Interviewer: The target is the iron-sulfur cluster assembly protein CyaY from Alphaproteobacteria.

Its sequence is: MTIDESGFETLAEQWLERLSRALEAASDDIDVELLGGVLTAELEDGRTFVLNKHAPLRQLWLSSPLSGASHFDHAEGSWRSTRGGRDLASTLVEDFARAGIVLDLER

The starting minibinder is: MQRLIDRAEELVRRLEAHARRDAPPGSDEWESAEDLRAALEYLRDDPGIEPAKRRVGLKMLIGLVQAILPIPGRPPVPHADVLALLAQIRDEVQ

Predicted complex (target, then binder):
């Protein structure tokens, strides 16, 4: 269930960059910024998603205005919930869909 | 900016105290407090010379404070304090 620190940094940054591109492709009305391991996505109505690295635990941490706080670790090729819930990609696709935004995280 | 950080720090302390008393590690209350603490650390690392980092950090606080608000009926701090903090963060972002 563990990746080393270098593997975590690479996988997390790649995932954040992919999410940033997918959000920009999904809507011109989302204000997306990615800097220093923190991605913010602000919707037109001011609701703001935050996804950031948490290196001490090798996790990605999501704050969703729709589903709240969630933490994810990397295992078996995906970012999975630390509490046994939706994985990261499903959480984001579903939450953005509830906000009226179709998010395509497939290549 | 420093006054905003001080107010956010007080909110985090209240959330931490509530979580420590009433919530196990990994609960929504505990995770919300951890996330806010991380945002404050992000802002303190480079508070003044990179405007883009400051803006991202303030937006990070916005998202985290907003995530607290959807818990009706049992906030660990009064809703008025949370709403006042959100308004101040938004003023700082502009």
């Amino acid at each position: 269930m563990t990746i080393d620190e270098s593997g975590f940094e690479t996988l997390a940054e790649q995932w954040l960059e992919r999410l940033s591109r997918a959000l920009e492709a999904a809507s011109d009305d989302i204000d997306v910024e990615l800097l220093g391991g923190v991605l913010t996505a602000e919707l037109e109505d001011g609701r703001t998603f935050v996804l950031n690295k948490h290196a001490p635990l090798r996790q990605l941490w999501l704050s969703s205005p729709l589903s709240g706080a969630s933490h994810f670790d990397h295992a078996e090729g995906s970012w999975r919930s630390t509490r046994g819930g939706r994985d990261l990609a499903s959480t984001l696709v579903e939450d953005f869909a509830r906000a009226g935004i179709v998010l395509d995280l497939e290549r | 900016m420093q006054r905003l950080i001080d107010r956010a720090e007080e909110l985090v302390r209240r959330l931490e105290a509530h979580a420590r008393r009433d919530a196990p590690p990994g609960s929504d209350e505990w995770e919300s407090a951890e996330d806010l603490r991380a945002a404050l650390e992000y802002l303190r690392d480079d508070p003044g010379i990179e405007p883009a980092k400051r803006r991202v950090g303030l937006k990070m606080l916005i998202g985290l404070v907003q995530a607290i608000l959807p818990i009706p009926g049992r906030p660990p701090v009064p809703h008025a304090d949370v709403l006042a903090l959100l308004a101040q963060i938004r003023d700082e972002v502009q």

All structures and binding effects here, however believable, are computed rather than measured.

Is the binder variant R55→Y predicted to improve on the starting design?

Designer: No, it is a large step backward. R55, on the binder's third helix, forms a salt bridge with target E33. Tyrosine cannot supply that positive charge, which may be why the variant has no reliable placement on the target.

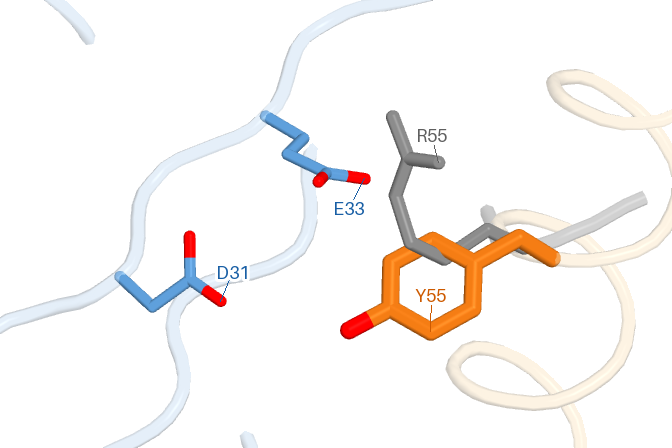
R55→Y is shown near target D31 and E33, with the old side chain gray, the new one orange and target residues blue. Dashes in these pictures mark polar contacts in a single prediction; the text follows the consensus of the predictions, so the two can differ.

Interviewer: For Q66→R, which way does predicted binding move?

Designer: Sharply downward. Binder Q66, also on helix 3, hydrogen-bonds to the backbone of target G46 and T48. With arginine, no credible complex emerges. Its longer, positively charged side chain probably suits this strand poorly, especially beside target R47.

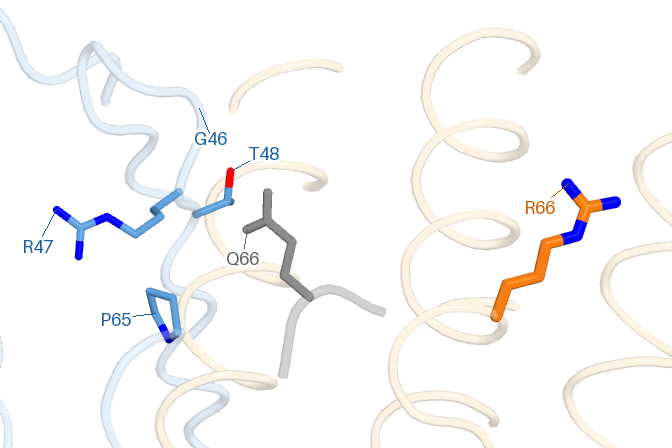
Q66→R is overlaid on the earlier design's pose, with target G46, R47, T48 and P65.

Interviewer: If we make Q66→A, do we expect to lose affinity?

Designer: Yes, predicted affinity falls. Alanine's methyl group cannot replace glutamine's hydrogen bonds to the target backbone. The binder adopts a different pose, in which A66 only grazes target S63, suggesting that those bonds help position it.

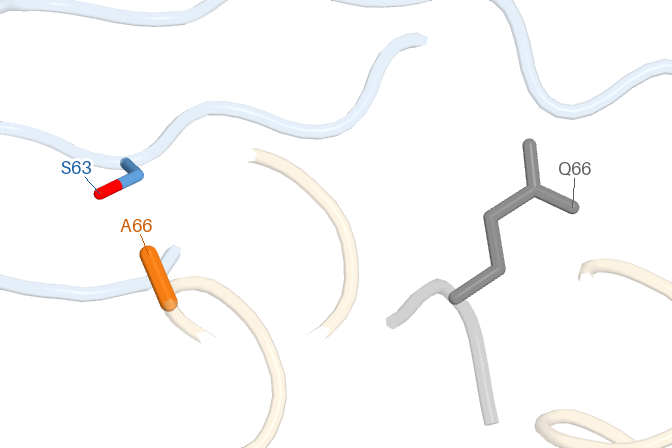
Q66→A is shown near target S63, with the old binder laid onto the new pose.

Interviewer: Is Q66→N predicted to beat the incumbent, which is still the starting design?

Designer: No, it is a step backward. The pose changes, and the hydrogen bonds to target G46 and T48 give way to a faint contact with T48. Asparagine keeps the amide but is one carbon shorter, so reach seems to matter as well as polarity.

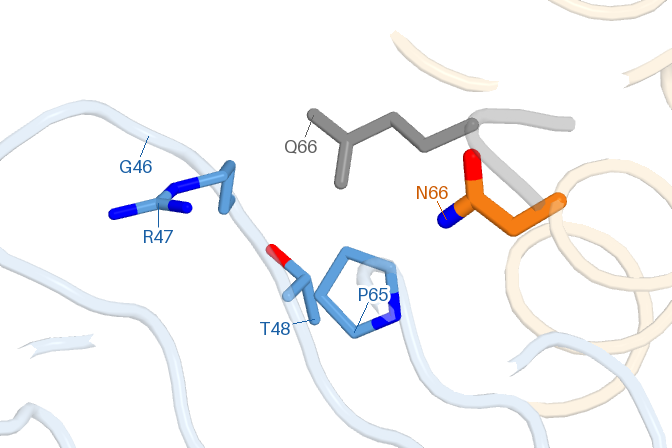
Q66→N is shown with target G46, R47, T48 and P65.

Interviewer: For E31→L + Q66→E, what is the direction of any computed change?

Designer: Upward: predicted binding improves, and this becomes the incumbent. Binder E66 keeps a hydrogen bond to the backbone of target T48 and rests against R47 and P65. Glutamate has glutamine's reach, and its charge plausibly suits the neighboring arginine. On binder helix 2, E31 lies against target H71 and pairs with R83, whereas L31 has no lasting contact.

The pose also shifts. Binder G26 and D28 let go of target R83, and binder E34 leaves target W61. In exchange, binder R3 forms a salt bridge with target E42, and binder A67 settles against target S63 and G68. Neither mutation can take the credit alone.

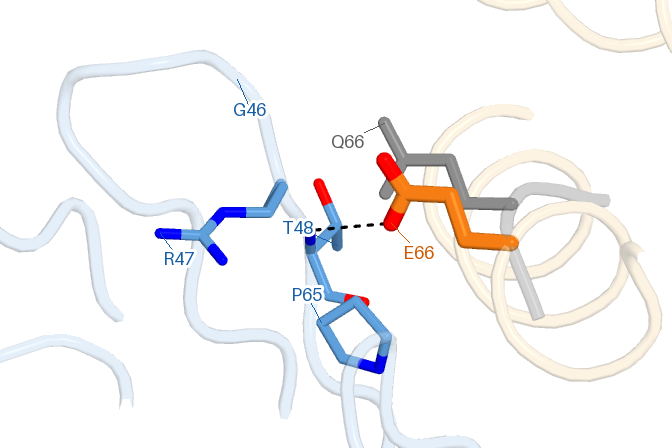
Q66→E is shown with target G46, R47, T48 and P65.

Interviewer: If we add R74→K + E92→T, do we lose predicted affinity?

Designer: No, it stays about level, and the incumbent stands. R74, in a binder loop, hydrogen-bonds to the backbone of target P65 and L66 and touches G68; lysine bonds to the backbone of S67 instead. On helix 4, E92 lies against target V38, which threonine scarcely reaches. One backbone contact may be substituting for another.

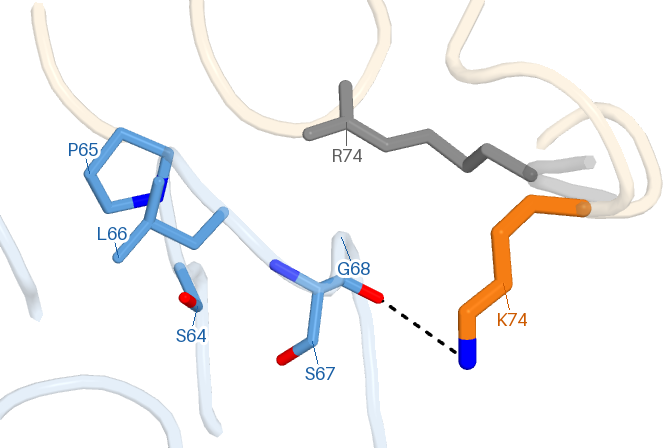
R74→K is shown beside the target loop from S64 to G68.

Interviewer: Does G63→L come out as a predicted improvement?

Designer: No, it is a major setback. Binder G63, on helix 3, just brushes target T48, V50 and S63, and the leucine variant finds no dependable pose. The helix probably passes too close to the target's sheet to admit a bulky side chain.

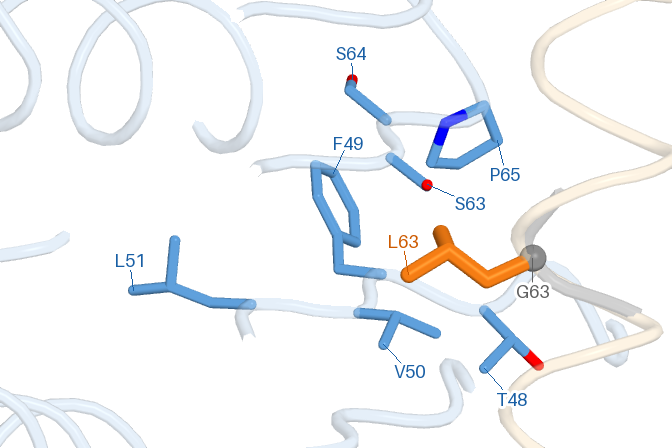
G63→L is overlaid on the earlier pose, with target residues including T48, V50 and S63.

Interviewer: Which way does modelled binding go with A67→Q + R74→N?

Designer: Steeply downward. In the incumbent, binder A67 fits against target S63 and G68, while binder R74 bonds to the backbone of target P65 and L66. The variant cannot be placed with confidence. Glutamine may crowd the site, or asparagine may fall short of the loop, but the effects cannot be separated.

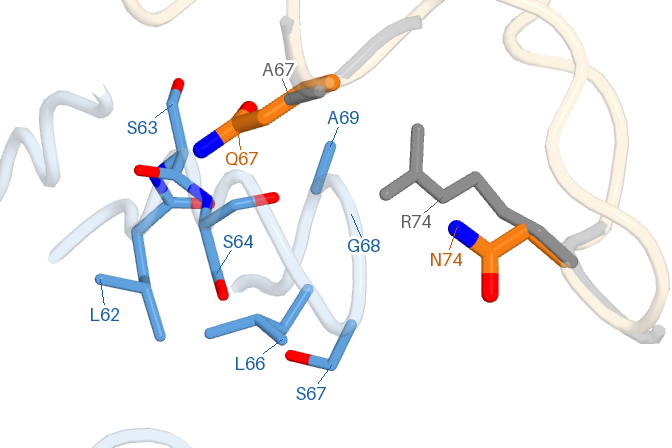
A67→Q + R74→N is overlaid on the earlier pose, with target residues including S63, L66 and G68.

Interviewer: Would G63→V be expected to cost affinity?

Designer: Yes, predicted affinity drops greatly. Where glycine skims target T48, V50 and S63, valine yields no convincing complex. It is smaller than leucine but branches right beside the backbone, so it probably still obstructs the close approach.

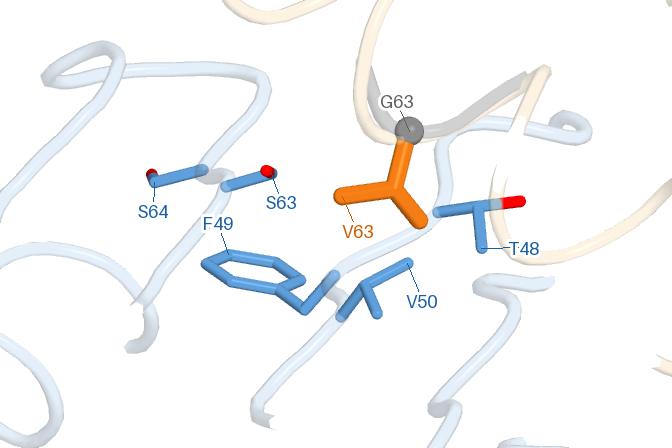
G63→V is overlaid on the earlier pose, with target T48, F49, V50, S63 and S64.

Interviewer: Is R55→Y predicted to be an improvement when made on the current incumbent?

Designer: No, it is a step backward. This time the complex has a defined pose, with binder Y55 hydrogen-bonding to target D31 in place of the salt bridge to E33. Binder K59 also gains a salt bridge with target E42. Apparently these do not make up for losing arginine at this acidic patch.

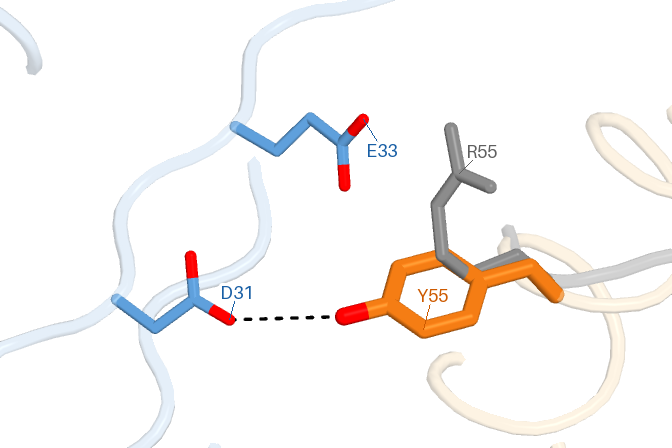
R55→Y is shown with target D31 and E33.

Interviewer: For E66→I, in which direction does the prediction move?

Designer: Far downward. Binder E66 bonds to the backbone of target T48 and lies along R47 and P65, while the isoleucine variant has no trustworthy pose. Its side chain cannot hydrogen-bond, and hydrophobic bulk seems to be no substitute here.

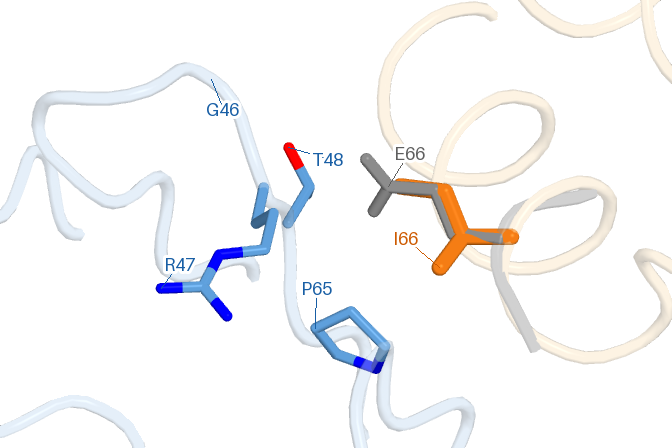
E66→I is overlaid on the earlier pose, with target G46, R47, T48 and P65.

Interviewer: If we make E92→W, do we lose computed affinity?

Designer: No, we are predicted to gain it, and W92 joins the incumbent. Glutamate contacts only target V38. Tryptophan covers both L35 and V38 and hydrogen-bonds to the backbone of G36. A broad ring carrying an NH donor plausibly suits this hydrophobic patch with exposed backbone at its edge.

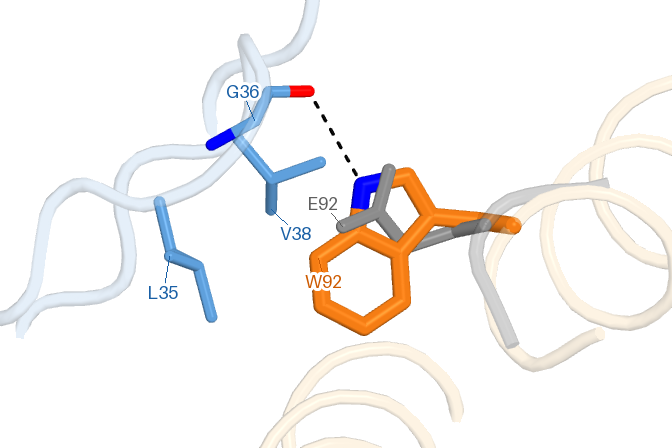
E92→W is shown with target L35, G36 and V38.

Interviewer: Is R74→E + W92→V predicted to improve on that new incumbent?

Designer: No, it is much worse. Binder R74 bonds to the backbone of target L66 and touches G68, whereas E74 holds no persistent contact. V92 only skims target G36 and V38, losing tryptophan's hydrogen bond and its contact with L35. Either the charge reversal or the smaller side chain could be responsible, or both.

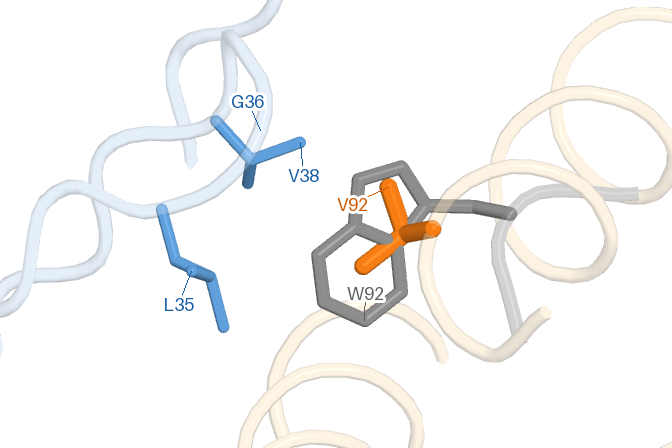
W92→V is shown with target L35, G36 and V38.

Interviewer: Where does G63→D take predicted binding?

Designer: Strongly downward. Glycine's light contact with target T48, V50 and S63 gives way to no reliable arrangement at all. Burying a charge may be costly, but since leucine and valine also fare badly, lack of room is the simplest shared explanation.

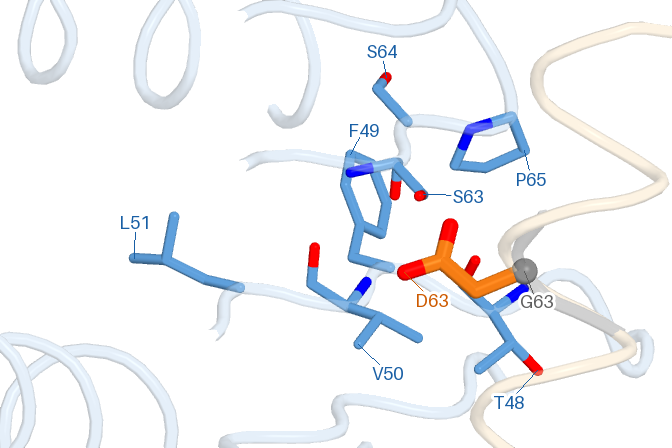
G63→D is overlaid on the earlier pose, with target residues including T48, V50 and S63.

Interviewer: Do we expect to give up affinity with A84→F?

Designer: Yes, predicted affinity falls. Binder A84, on helix 4, sits against target W61, and phenylalanine extends to H54 and P56 as well. Binder K59 gains a salt bridge with target E42, and binder D81 meets target W61. However, binder Q88 loses its hydrogen bond and packing with target H54. The ring may displace an interaction worth more than those it adds.

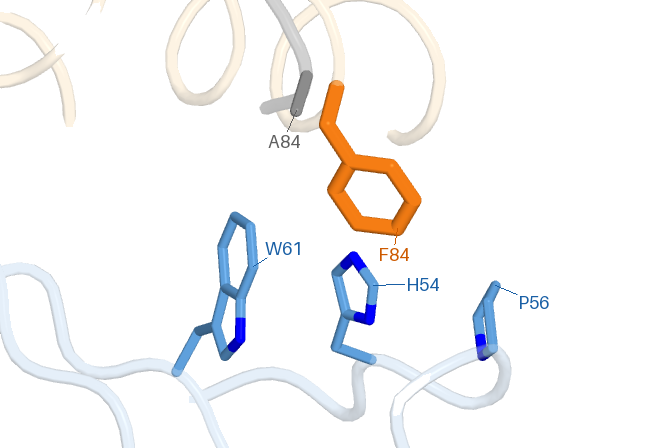
A84→F is shown with target H54, P56 and W61.

Interviewer: Is L85→H predicted to do better than the incumbent?

Designer: Yes, it is an improvement, and it is carried forward. Binder L85 leans on target W61. Histidine preserves that contact and adds a hydrogen bond to target H71. The likely advantage is a ring that can both pack against tryptophan and satisfy a polar neighbor.

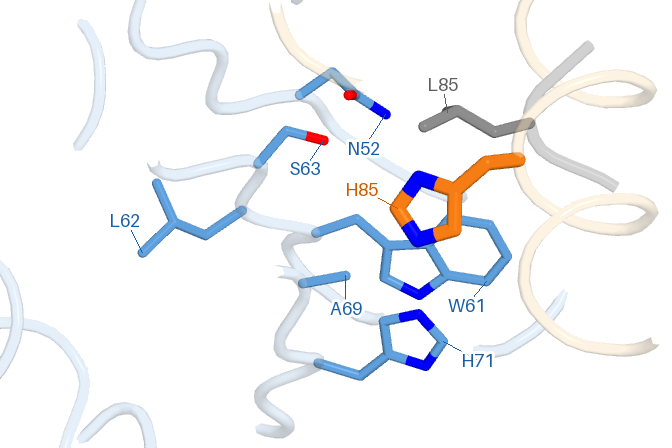
L85→H is shown with target residues including W61 and H71.

Interviewer: For E66→D + A67→S, which way does computed binding shift?

Designer: Downward, by a wide margin. Binder D66 still meets target P65 but loses R47 and the hydrogen bond to the T48 backbone. Binder S67 keeps alanine's contacts with target S63 and G68, and binder Q88 gains one with target W61. I suspect the shortened side chain at 66, as with asparagine, although serine may contribute.

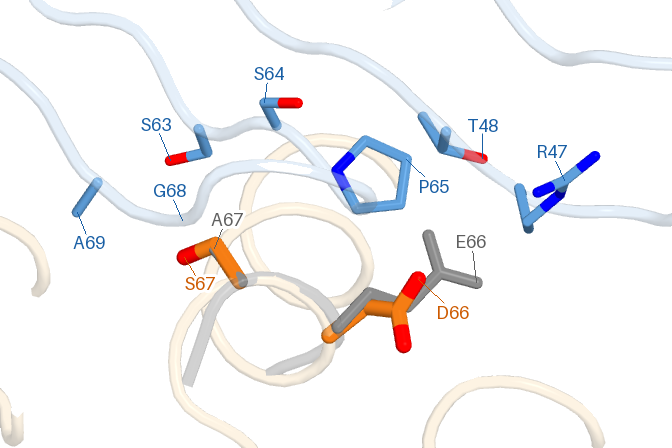
E66→D + A67→S is shown with target residues including R47, T48, S63, P65 and G68.

Interviewer: If we make V56→L, is affinity predicted to suffer?

Designer: Yes, modelled affinity declines. V56, on binder helix 3, contacts target V38, and leucine reaches L35 too. Binder W92 then loses L35 and its hydrogen bond and packing with G36, touching target G37 instead. Although binder Q88 picks up target W61, leucine appears to compete with W92 for the same patch.

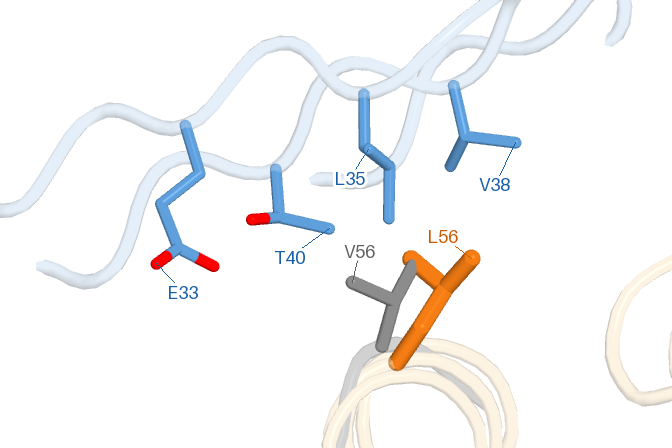
V56→L is shown with target E33, L35, V38 and T40.

Interviewer: Is R3→Y + D81→E a predicted improvement on the incumbent?

Designer: No, it is roughly equal, so neither mutation is kept. On binder helix 1, tyrosine trades R3's salt bridge with target E42 for a glancing contact. On helix 4, E81 retains the salt bridge with target R83 and also reaches H71, while binder A67 gains contact with target A69. The changes may offset each other, or each may matter little.

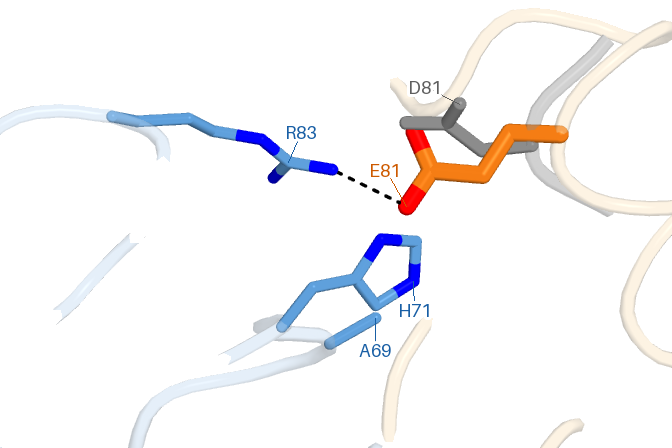
D81→E is shown with target A69, H71 and R83.

Interviewer: Which design is best overall?

Designer: The one carrying E31→L + Q66→E + L85→H + E92→W. It is predicted to bind far better than the start, and its interface is modelled with confidence.

Its sequence is: MQRLIDRAEELVRRLEAHARRDAPPGSDEWLSAEDLRAALEYLRDDPGIEPAKRRVGLKMLIGLVEAILPIPGRPPVPHADVLAHLAQIRDWVQ

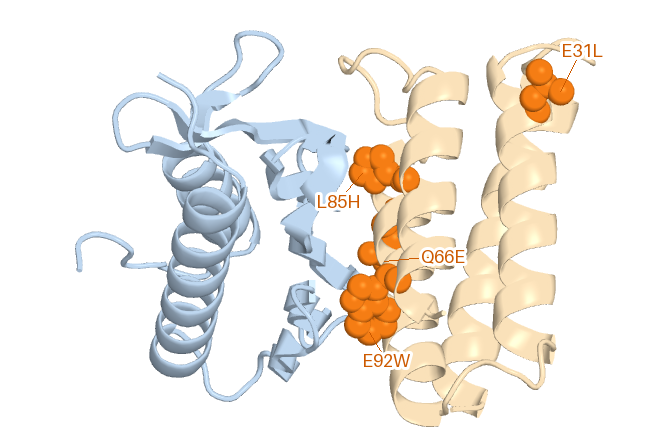
The whole final complex is shown with the target pale blue, the binder pale orange and the side chains that differ from the start as orange spheres.

Interviewer: What does this target want from a binder?

Designer: The predictions favor an interface carried by binder helices 3 and 4. On helix 3, the positive charges of R55 and K59 meet target E33, while the hydrophobic V56 and M60 cover target V38. Glycine is preferred at binder position 63, where the helix nears the sheet, and the small A67 fits against target S63 and G68. Binder position 66 appears to need a polar side chain long enough to reach the backbone of target T48, as glutamate and glutamine do.

On helix 4, they favor tryptophan at 92 for target L35, G36 and V38, and histidine at 85 for target W61 and H71. Alanine at 84 seems to leave room for binder Q88 to bond with target H54. Salt bridges from binder D81 to target R83 and from binder R3 to target E42 complete the interface, though those positions look more tolerant.

The predictions argue against adding bulk at binder positions 56, 63 and 84, replacing the charge at 55 with tyrosine, or putting a short, hydrophobic or positive side chain at 66. Extra contacts seem to help only when the neighboring residues keep theirs.